# Side-chain changes in a nanobody against a lactococcin 972 family bacteriocin

The starting design was a 118-residue nanobody (VHH) modelled against a Streptococcus bacteriocin of the lactococcin 972 family, possibly one domain of it.

Target sequence: MAVWVDGGQWNYGVGWSGNFGYSDYLHSTRSHTATVKDGNKFSKDRAEAEAWARASIFKFPPTGMEYFYGF

Starting design: QVQLVESGGGLVQPGGSLRLSCAASGFTISDYLMTWVRQAPGKGPEWIAVILDDGTTYRTDSTKGRFTISRDNAKNTLYLQMTSLKPEDTALYYCAKANEHDRDDYYRGPGTQVTVSS

A model of the two together, with the target as the first chain:
Amino acid sequence: MAVWVDGGQWNYGVGWSGNFGYSDYLHSTRSHTATVKDGNKFSKDRAEAEAWARASIFKFPPTGMEYFYGF
Amino acid sequence: QVQLVESGGGLVQPGGSLRLSCAASGFTISDYLMTWVRQAPGKGPEWIAVILDDGTTYRTDSTKGRFTISRDNAKNTLYLQMTSLKPEDTALYYCAKANEHDRDDYYRGPGTQVTVSS
């Protein structure tokens, strides 16, 4: 999934290999975050302006995950 | 040199079927994760199905069971059997060789176009 939201580019979903969920968020002017959750487990990344925040969780099947972006 | 070449796409009416092929060279497909991914105009890539080295398969729920991944190890070829095709299935379909531990380590072919229209 690829969307422009809150002044940034958010890409998320199941990765090309079919073995991970990902959340990538890029914002040009603000520090920001991306998060993937699988129940009680999560992966989170924080990036400064103009850099991608990139979070991912590997699993099979790569379904049932939740995806977030933030500041 | 690793190479993947997709074929079998084309124009098909709604409700029709197609089988996509992905001929691989430079590596043995049964040693890797192999996937099908599609990309419609103006949209991000969408994962369709994966086959693992041991032959286990998983597929996306979004196609509601209409698409089946398989392979022929003797021909080093990956397949996607598509049935009950709908206009929303219109996309460029890629196969890819992937790494189960590194999200950035993948190789894909140039893709084959599937167009579902009356």

All structures and binding outcomes were computed, and none was measured. Residues are numbered sequentially along each chain, not by an antibody scheme.

The binder surrounded target W16 with framework residues V37, P45, Y94 and R108 and with Y106 of CDR3, while its T35 hydrogen-bonded to that tryptophan's backbone. Binder L33, L52 and Y58 gathered on target F60, in another loop. From CDR3, R103 and D104 formed salt bridges with D24 and R54 on the target's strands. Each mutant was compared with the template, the best design up to that point.

## 1. L33P and N99D

Binder L33, in CDR1, lay against target N19 and F60, while N99, in CDR3, grazed N19. After L33P and N99D, predicted binding remained comparable, and the template stood. Proline retained target F60, and the D99 backbone hydrogen-bonded to target N19, so a loss and a gain may have cancelled.

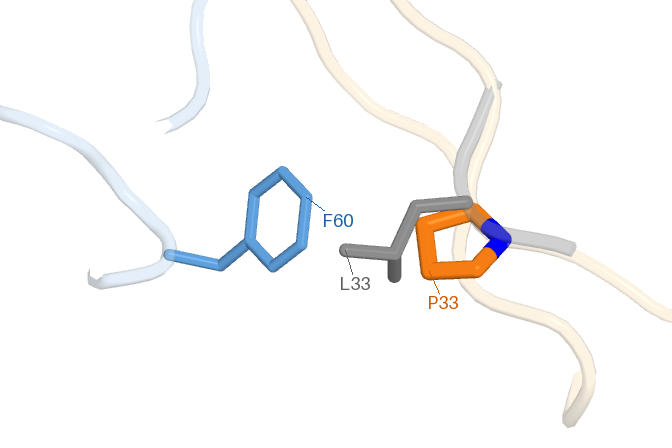
L33P beside target F60, with the old binder laid onto the new pose, the old side chain gray, the new one orange and the target blue. These views use one predicted model apiece and draw its polar contacts as dashes; the discussion ignores those that don't recur across predictions.

## 2. R103P

Besides pairing with target D24, binder R103 touched target F20, Y22 and F58, bonded to the A55 backbone and lay near the like-charged R54. R103P was predicted to reduce affinity and was dropped. No reliable pose emerged, but proline lacks both the reach and the charge those contacts probably required.

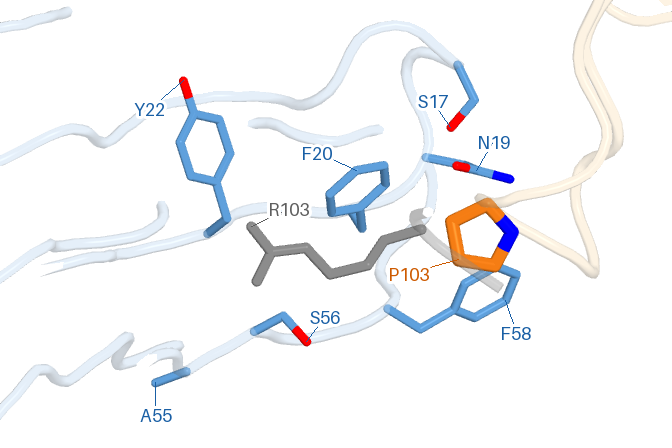
R103P among target F20, Y22, A55 and F58.

## 3. L52F

Binder L52, in CDR2, rested on target F60. Modelled binding strength for L52F seemed level with the template, which was retained. Phenylalanine met the same residue, and its aromatic ring apparently added nothing.

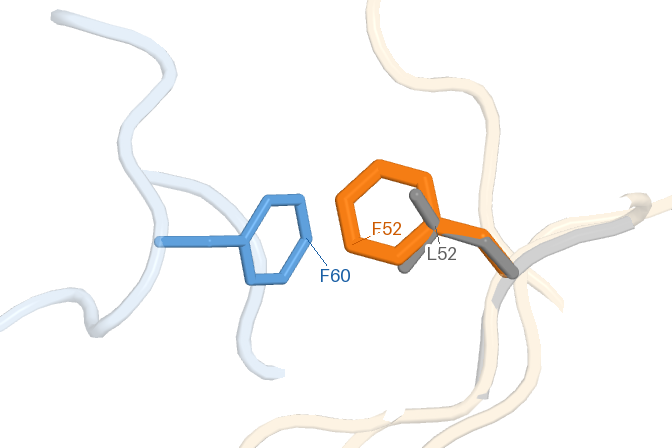
L52F beside target F60, with the old binder laid onto the new pose.

## 4. L52F and D104Q

This mutant combined L52F, beside target F60, with D104Q, which neutralised the partner of target R54. Interaction was predicted to be disfavoured, and the complex could not be placed with confidence. Since L52F alone had been neutral, removing the negative charge was the likelier cause.

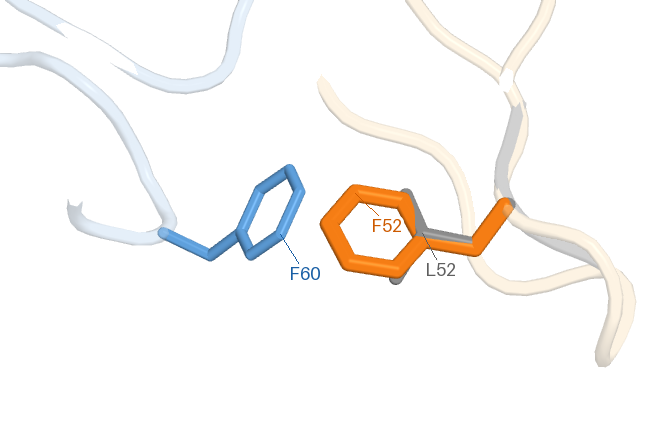
L52F beside target F60, with the mutant laid onto the earlier pose.

## 5. L52K

L52K put a positive charge where leucine had touched target F60. Predicted binding improved, and the mutant became the template. Lysine still lay against F60, while binder A98 lost contact with target S17. Lysine can offer an aromatic ring both hydrocarbon packing and a cation, which may explain its advantage over leucine and phenylalanine.

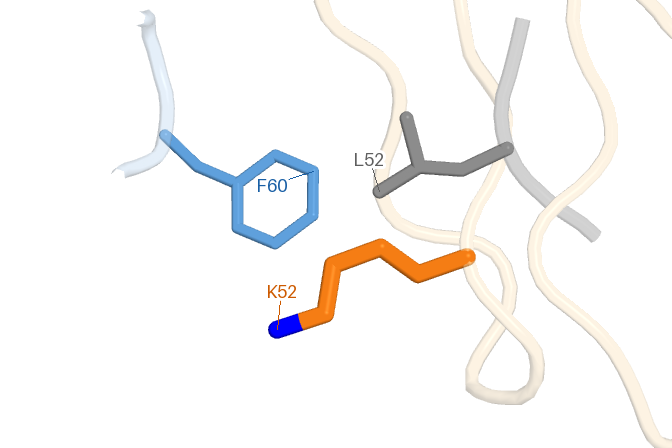
L52K beside target F60.

## 6. K52V and R103M

K52V shortened the residue on target F60, and R103M replaced the arginine spanning target F20, Y22, F58 and D24. The pair was computed to reduce affinity. Valine kept F60, and methionine met target S17, F20, S56 and F58, but both CDR3 salt bridges disappeared. That loss plausibly mattered, although neither change was isolated.

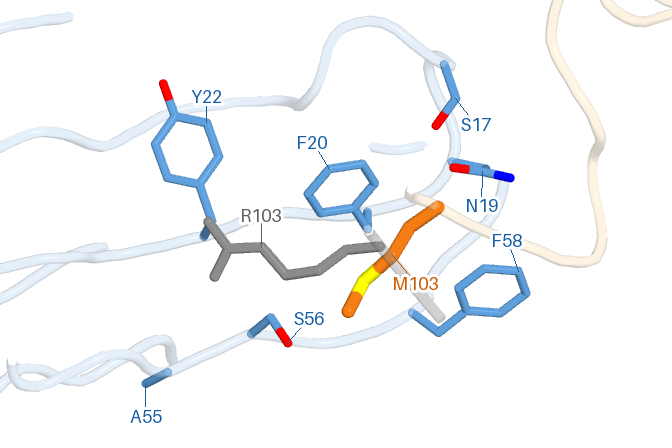
R103M among target S17, F20, Y22, S56 and F58.

## 7. Y106V

Binder Y106 formed part of the enclosure around target W16. Predicted binding strength for Y106V was higher than for the template, and the change was carried forward. Valine still touched W16, and binder T35, A98 and E100 gained contacts with target W16, S17 and N19 respectively, E100 taking over a backbone hydrogen bond from binder N99. The smaller side chain may have let this target loop settle closer.

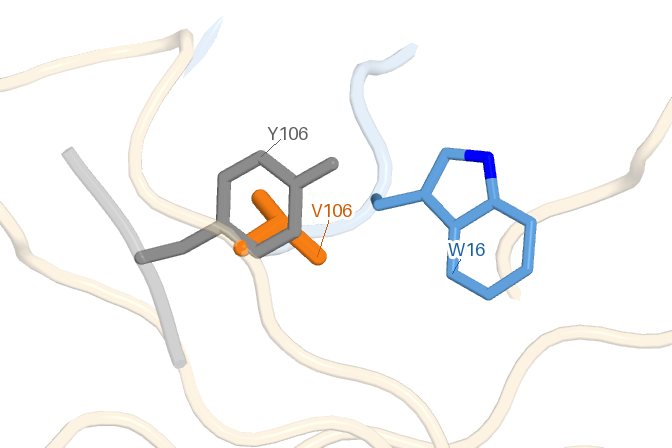
Y106V beside target W16.

## 8. L33I and Y58R

In the template, L33 touched target S17, N19 and F60, and Y58 lay on target F60 and P61. Under L33I and Y58R, interaction was expected to be strongly disfavoured. Arginine kept the tyrosine's partners, but isoleucine held only N19, and hydrogen bonds to target W16 and N19 were lost. Either change could have disturbed the seating of the loops.

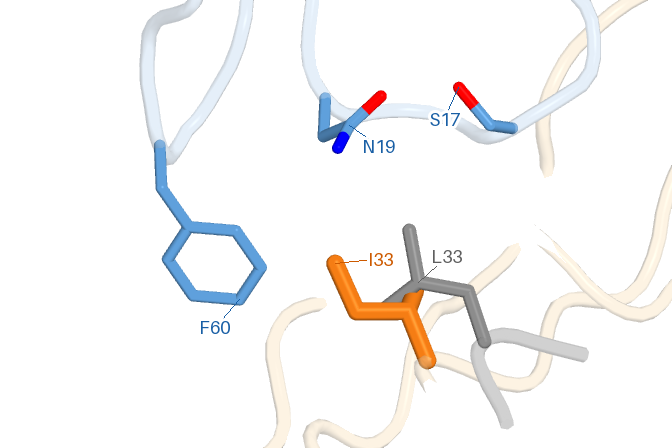
L33I beside target S17, N19 and F60.

## 9. Y58M and R103W

Y58M removed the ring on target F60 and P61, and R103W replaced the partner of target D24. Predicted binding deteriorated sharply, with no dependable pose. Tryptophan cannot form a salt bridge, but its share of the loss remained unknown.

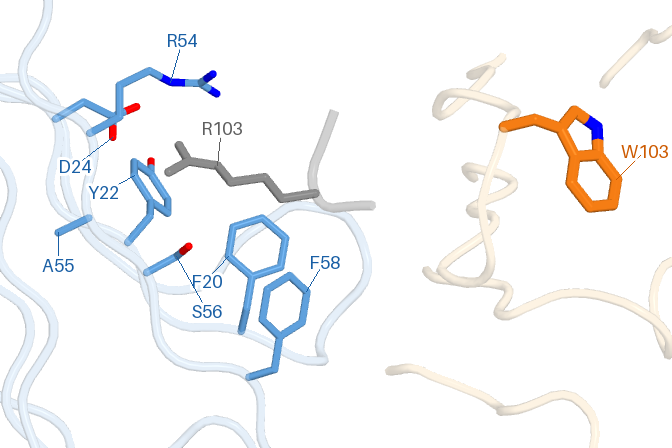
R103W near target F20, Y22, D24 and F58, with the mutant laid onto the earlier pose.

## 10. L33Q and A98S

Binder L33 and A98 both touched target S17, with L33 also reaching N19 and F60. The polar changes L33Q and A98S were predicted to reduce affinity greatly. Serine stayed on S17 and glutamine bonded to its backbone, but binder positions 33 and 100 both left target F60. The new hydrogen bond apparently did not repay the lost packing.

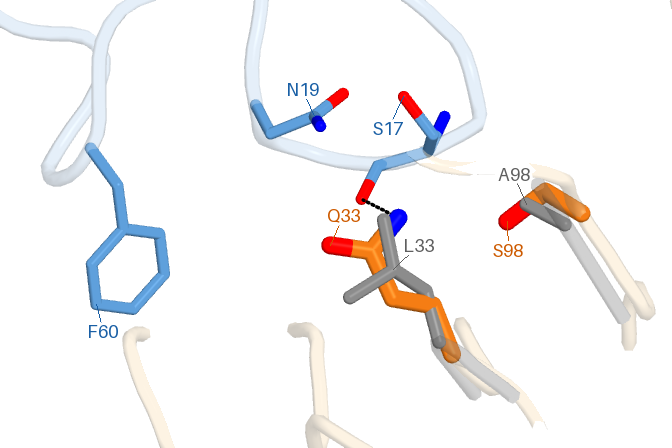
L33Q and A98S beside target S17, N19 and F60.

## 11. L33P and K52L

L33P and K52L altered two neighbours of target F60, the latter restoring the starting leucine. Computed binding strength was far lower than for the template. Both still touched F60, but proline gave up target S17 and N19, and packing on target W16 and G18 thinned. L33P had been tolerated alongside N99D, so losing the lysine probably contributed.

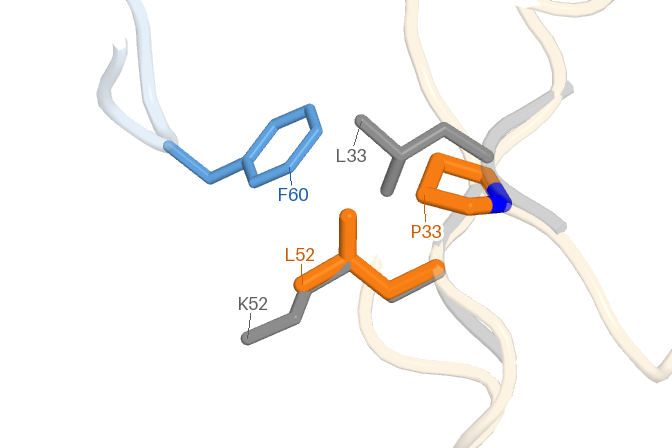
L33P and K52L beside target F60, with the old binder laid onto the new pose.

## 12. A98G

A98G removed a methyl group that rested on target S17. Interaction was predicted to be essentially unaffected, and the template stood. Glycine only brushed S17 and binder E100 left target F60, losses perhaps offset by new contacts with target P62 and S56.

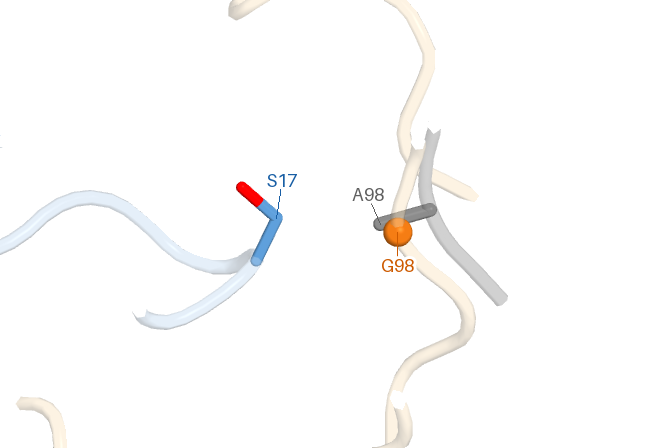
A98G beside target S17.

## 13. Y58K and E100L

Binder Y58 covered target F60 and P61, while E100 touched F60 and bonded through its backbone to target N19. After Y58K and E100L, modelled binding deteriorated greatly. Lysine retained only F60, and leucine merely grazed target N19 and F58. Contacts with target V14 and W16 were also lost, suggesting a wider loosening.

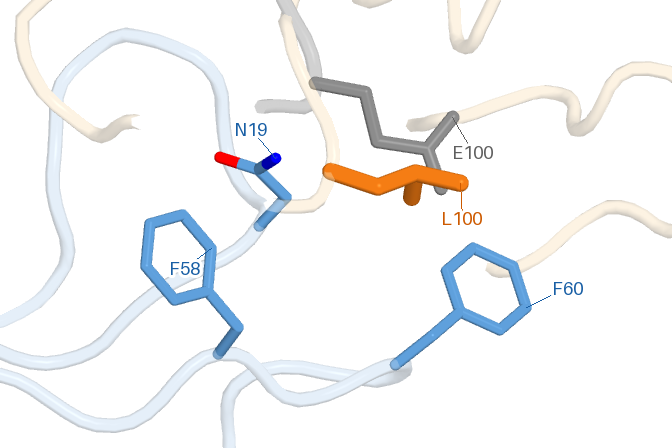
E100L beside target N19, F58 and F60.

## 14. D105S

Binder D105, in CDR3, had no persistent contact with the target. D105S was predicted to reduce affinity greatly. Serine made no lasting contact either, and only the packing of binder E100 on target F60 disappeared. The contacts did not explain so large an effect.

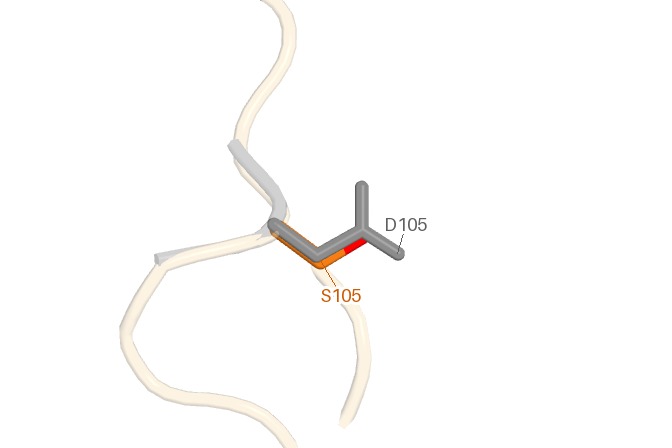
D105S, with no target residue near enough to be drawn.

## 15. L33I and R103A

L33I reshaped the leucine on target S17, N19 and F60, and R103A truncated the arginine reaching target D24. Expected binding strength fell far below the template's, and the pose was uncertain. Both positions had figured in earlier losses, so both may have contributed.

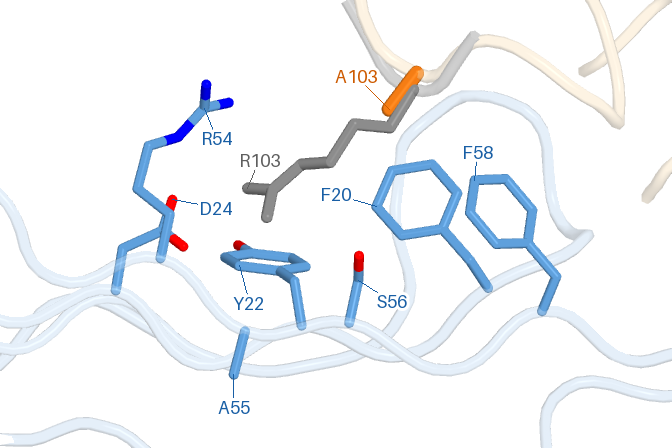
R103A near target F20, Y22, D24 and F58, with the mutant laid onto the earlier pose.

## 16. V50F and R103G

V50F enlarged a CDR2 residue lying on target G18, and R103G removed the side chain spanning the target's strands. Interaction was predicted to be strongly disfavoured. Without a trustworthy pose, crowding at G18 could not be distinguished from loss of the arginine's contacts.

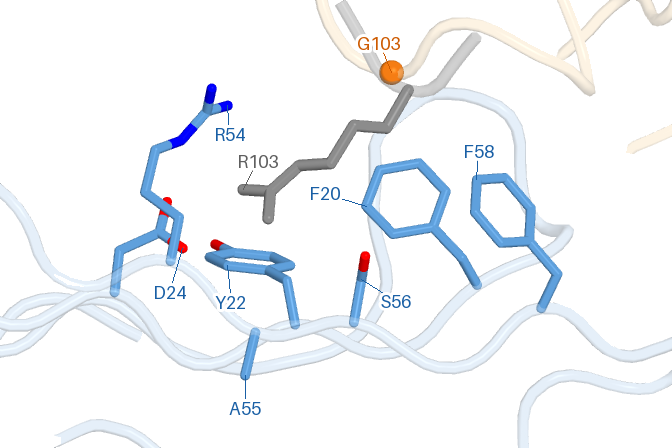
R103G near target F20, Y22, D24 and F58, with the mutant laid onto the earlier pose.

## 17. E100G and R103P

E100G changed the neighbour of target N19 and F60, and R103P that of target F20, Y22, D24 and F58. Predicted binding deteriorated. Glycine made no stable contact, proline kept only F20 and F58, and binder D104 lost target R54. As in mutant 6, this suggested that the arginine helped position the adjacent salt bridge.

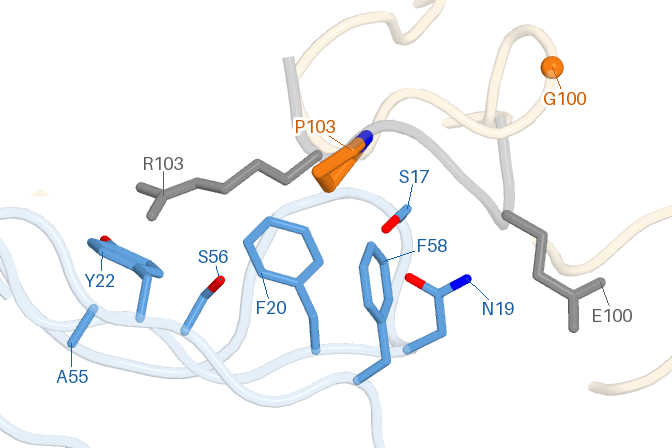
R103P and E100G among target N19, F20, Y22 and F58.

## 18. D104E

D104E lengthened the partner of target R54 by one methylene group. It was computed to be a strongly affinity-reducing change. The salt bridge survived, but binder V50 left target G18 and A96 left target W16. Accommodating the longer side chain may have displaced the binder.

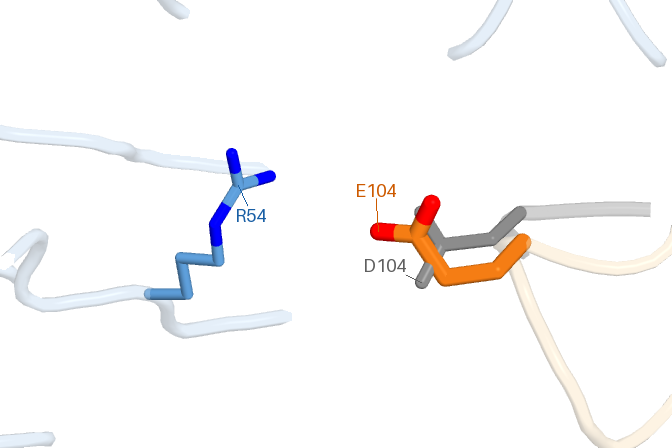
D104E beside target R54.

## 19. A98G and D105S

This mutant joined A98G, at the contact with target S17, to D105S, at a position with no steady partner. Predicted binding strength was higher than for the template, and both changes were kept. Each new residue only skimmed S17, while the binder's N99 backbone gained hydrogen bonds to target S17 and N19, and its E100 left target F60. Separately, A98G had been neutral and D105S strongly unfavourable, so together they may have allowed CDR3 a different conformation.

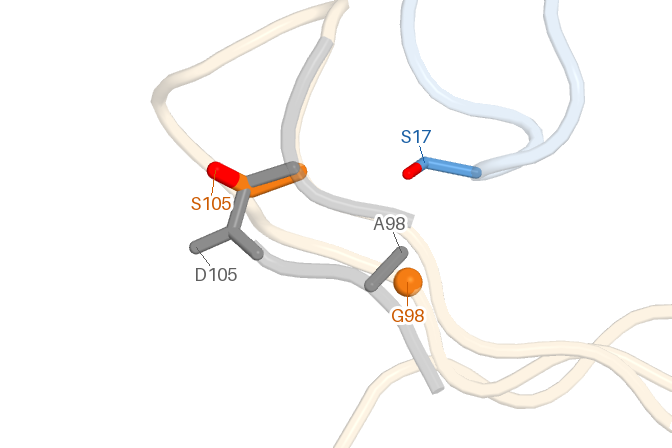
A98G and D105S beside target S17.

## The resulting design and its interface

Best design overall: QVQLVESGGGLVQPGGSLRLSCAASGFTISDYLMTWVRQAPGKGPEWIAVIKDDGTTYRTDSTKGRFTISRDNAKNTLYLQMTSLKPEDTALYYCAKGNEHDRDSVYRGPGTQVTVSS

This design carried L52K, A98G, D105S and Y106V. Its predicted binding was far better than the start's, with moderate confidence in the modelled interface.

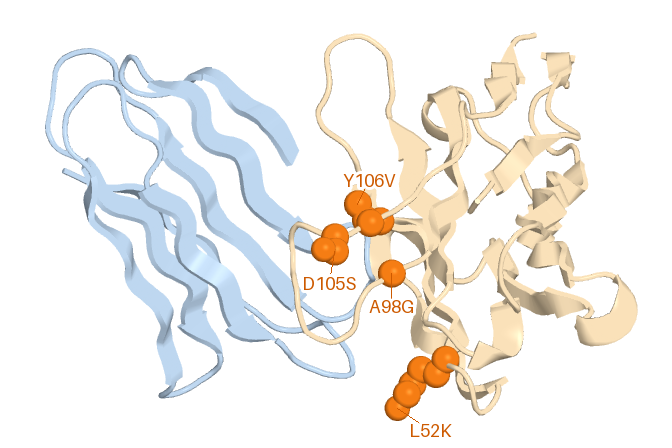
The whole final complex, with the target pale blue, the binder pale orange and the side chains that differ from the start as orange spheres.

The predictions favoured a binder that held three parts of this target. Around target W16, they favoured a largely hydrophobic enclosure, with compact valine preferred to tyrosine at binder position 106; the framework contacts were never varied. Around target F60, they favoured lysine at binder position 52, together with leucine at 33 and tyrosine at 58, although the latter two were changed only in pairs. On the strands, they favoured binder R103, long enough to cross target F20 and Y22 and pair with D24, and the short, acidic D104 opposite target R54.

The changes to avoid, by these predictions, were replacing binder R103, lengthening or neutralising D104, and giving up packing on target F60. Glycine at binder position 98 and serine at 105 were favoured only together, so single changes in CDR3 were an unreliable guide to their combination.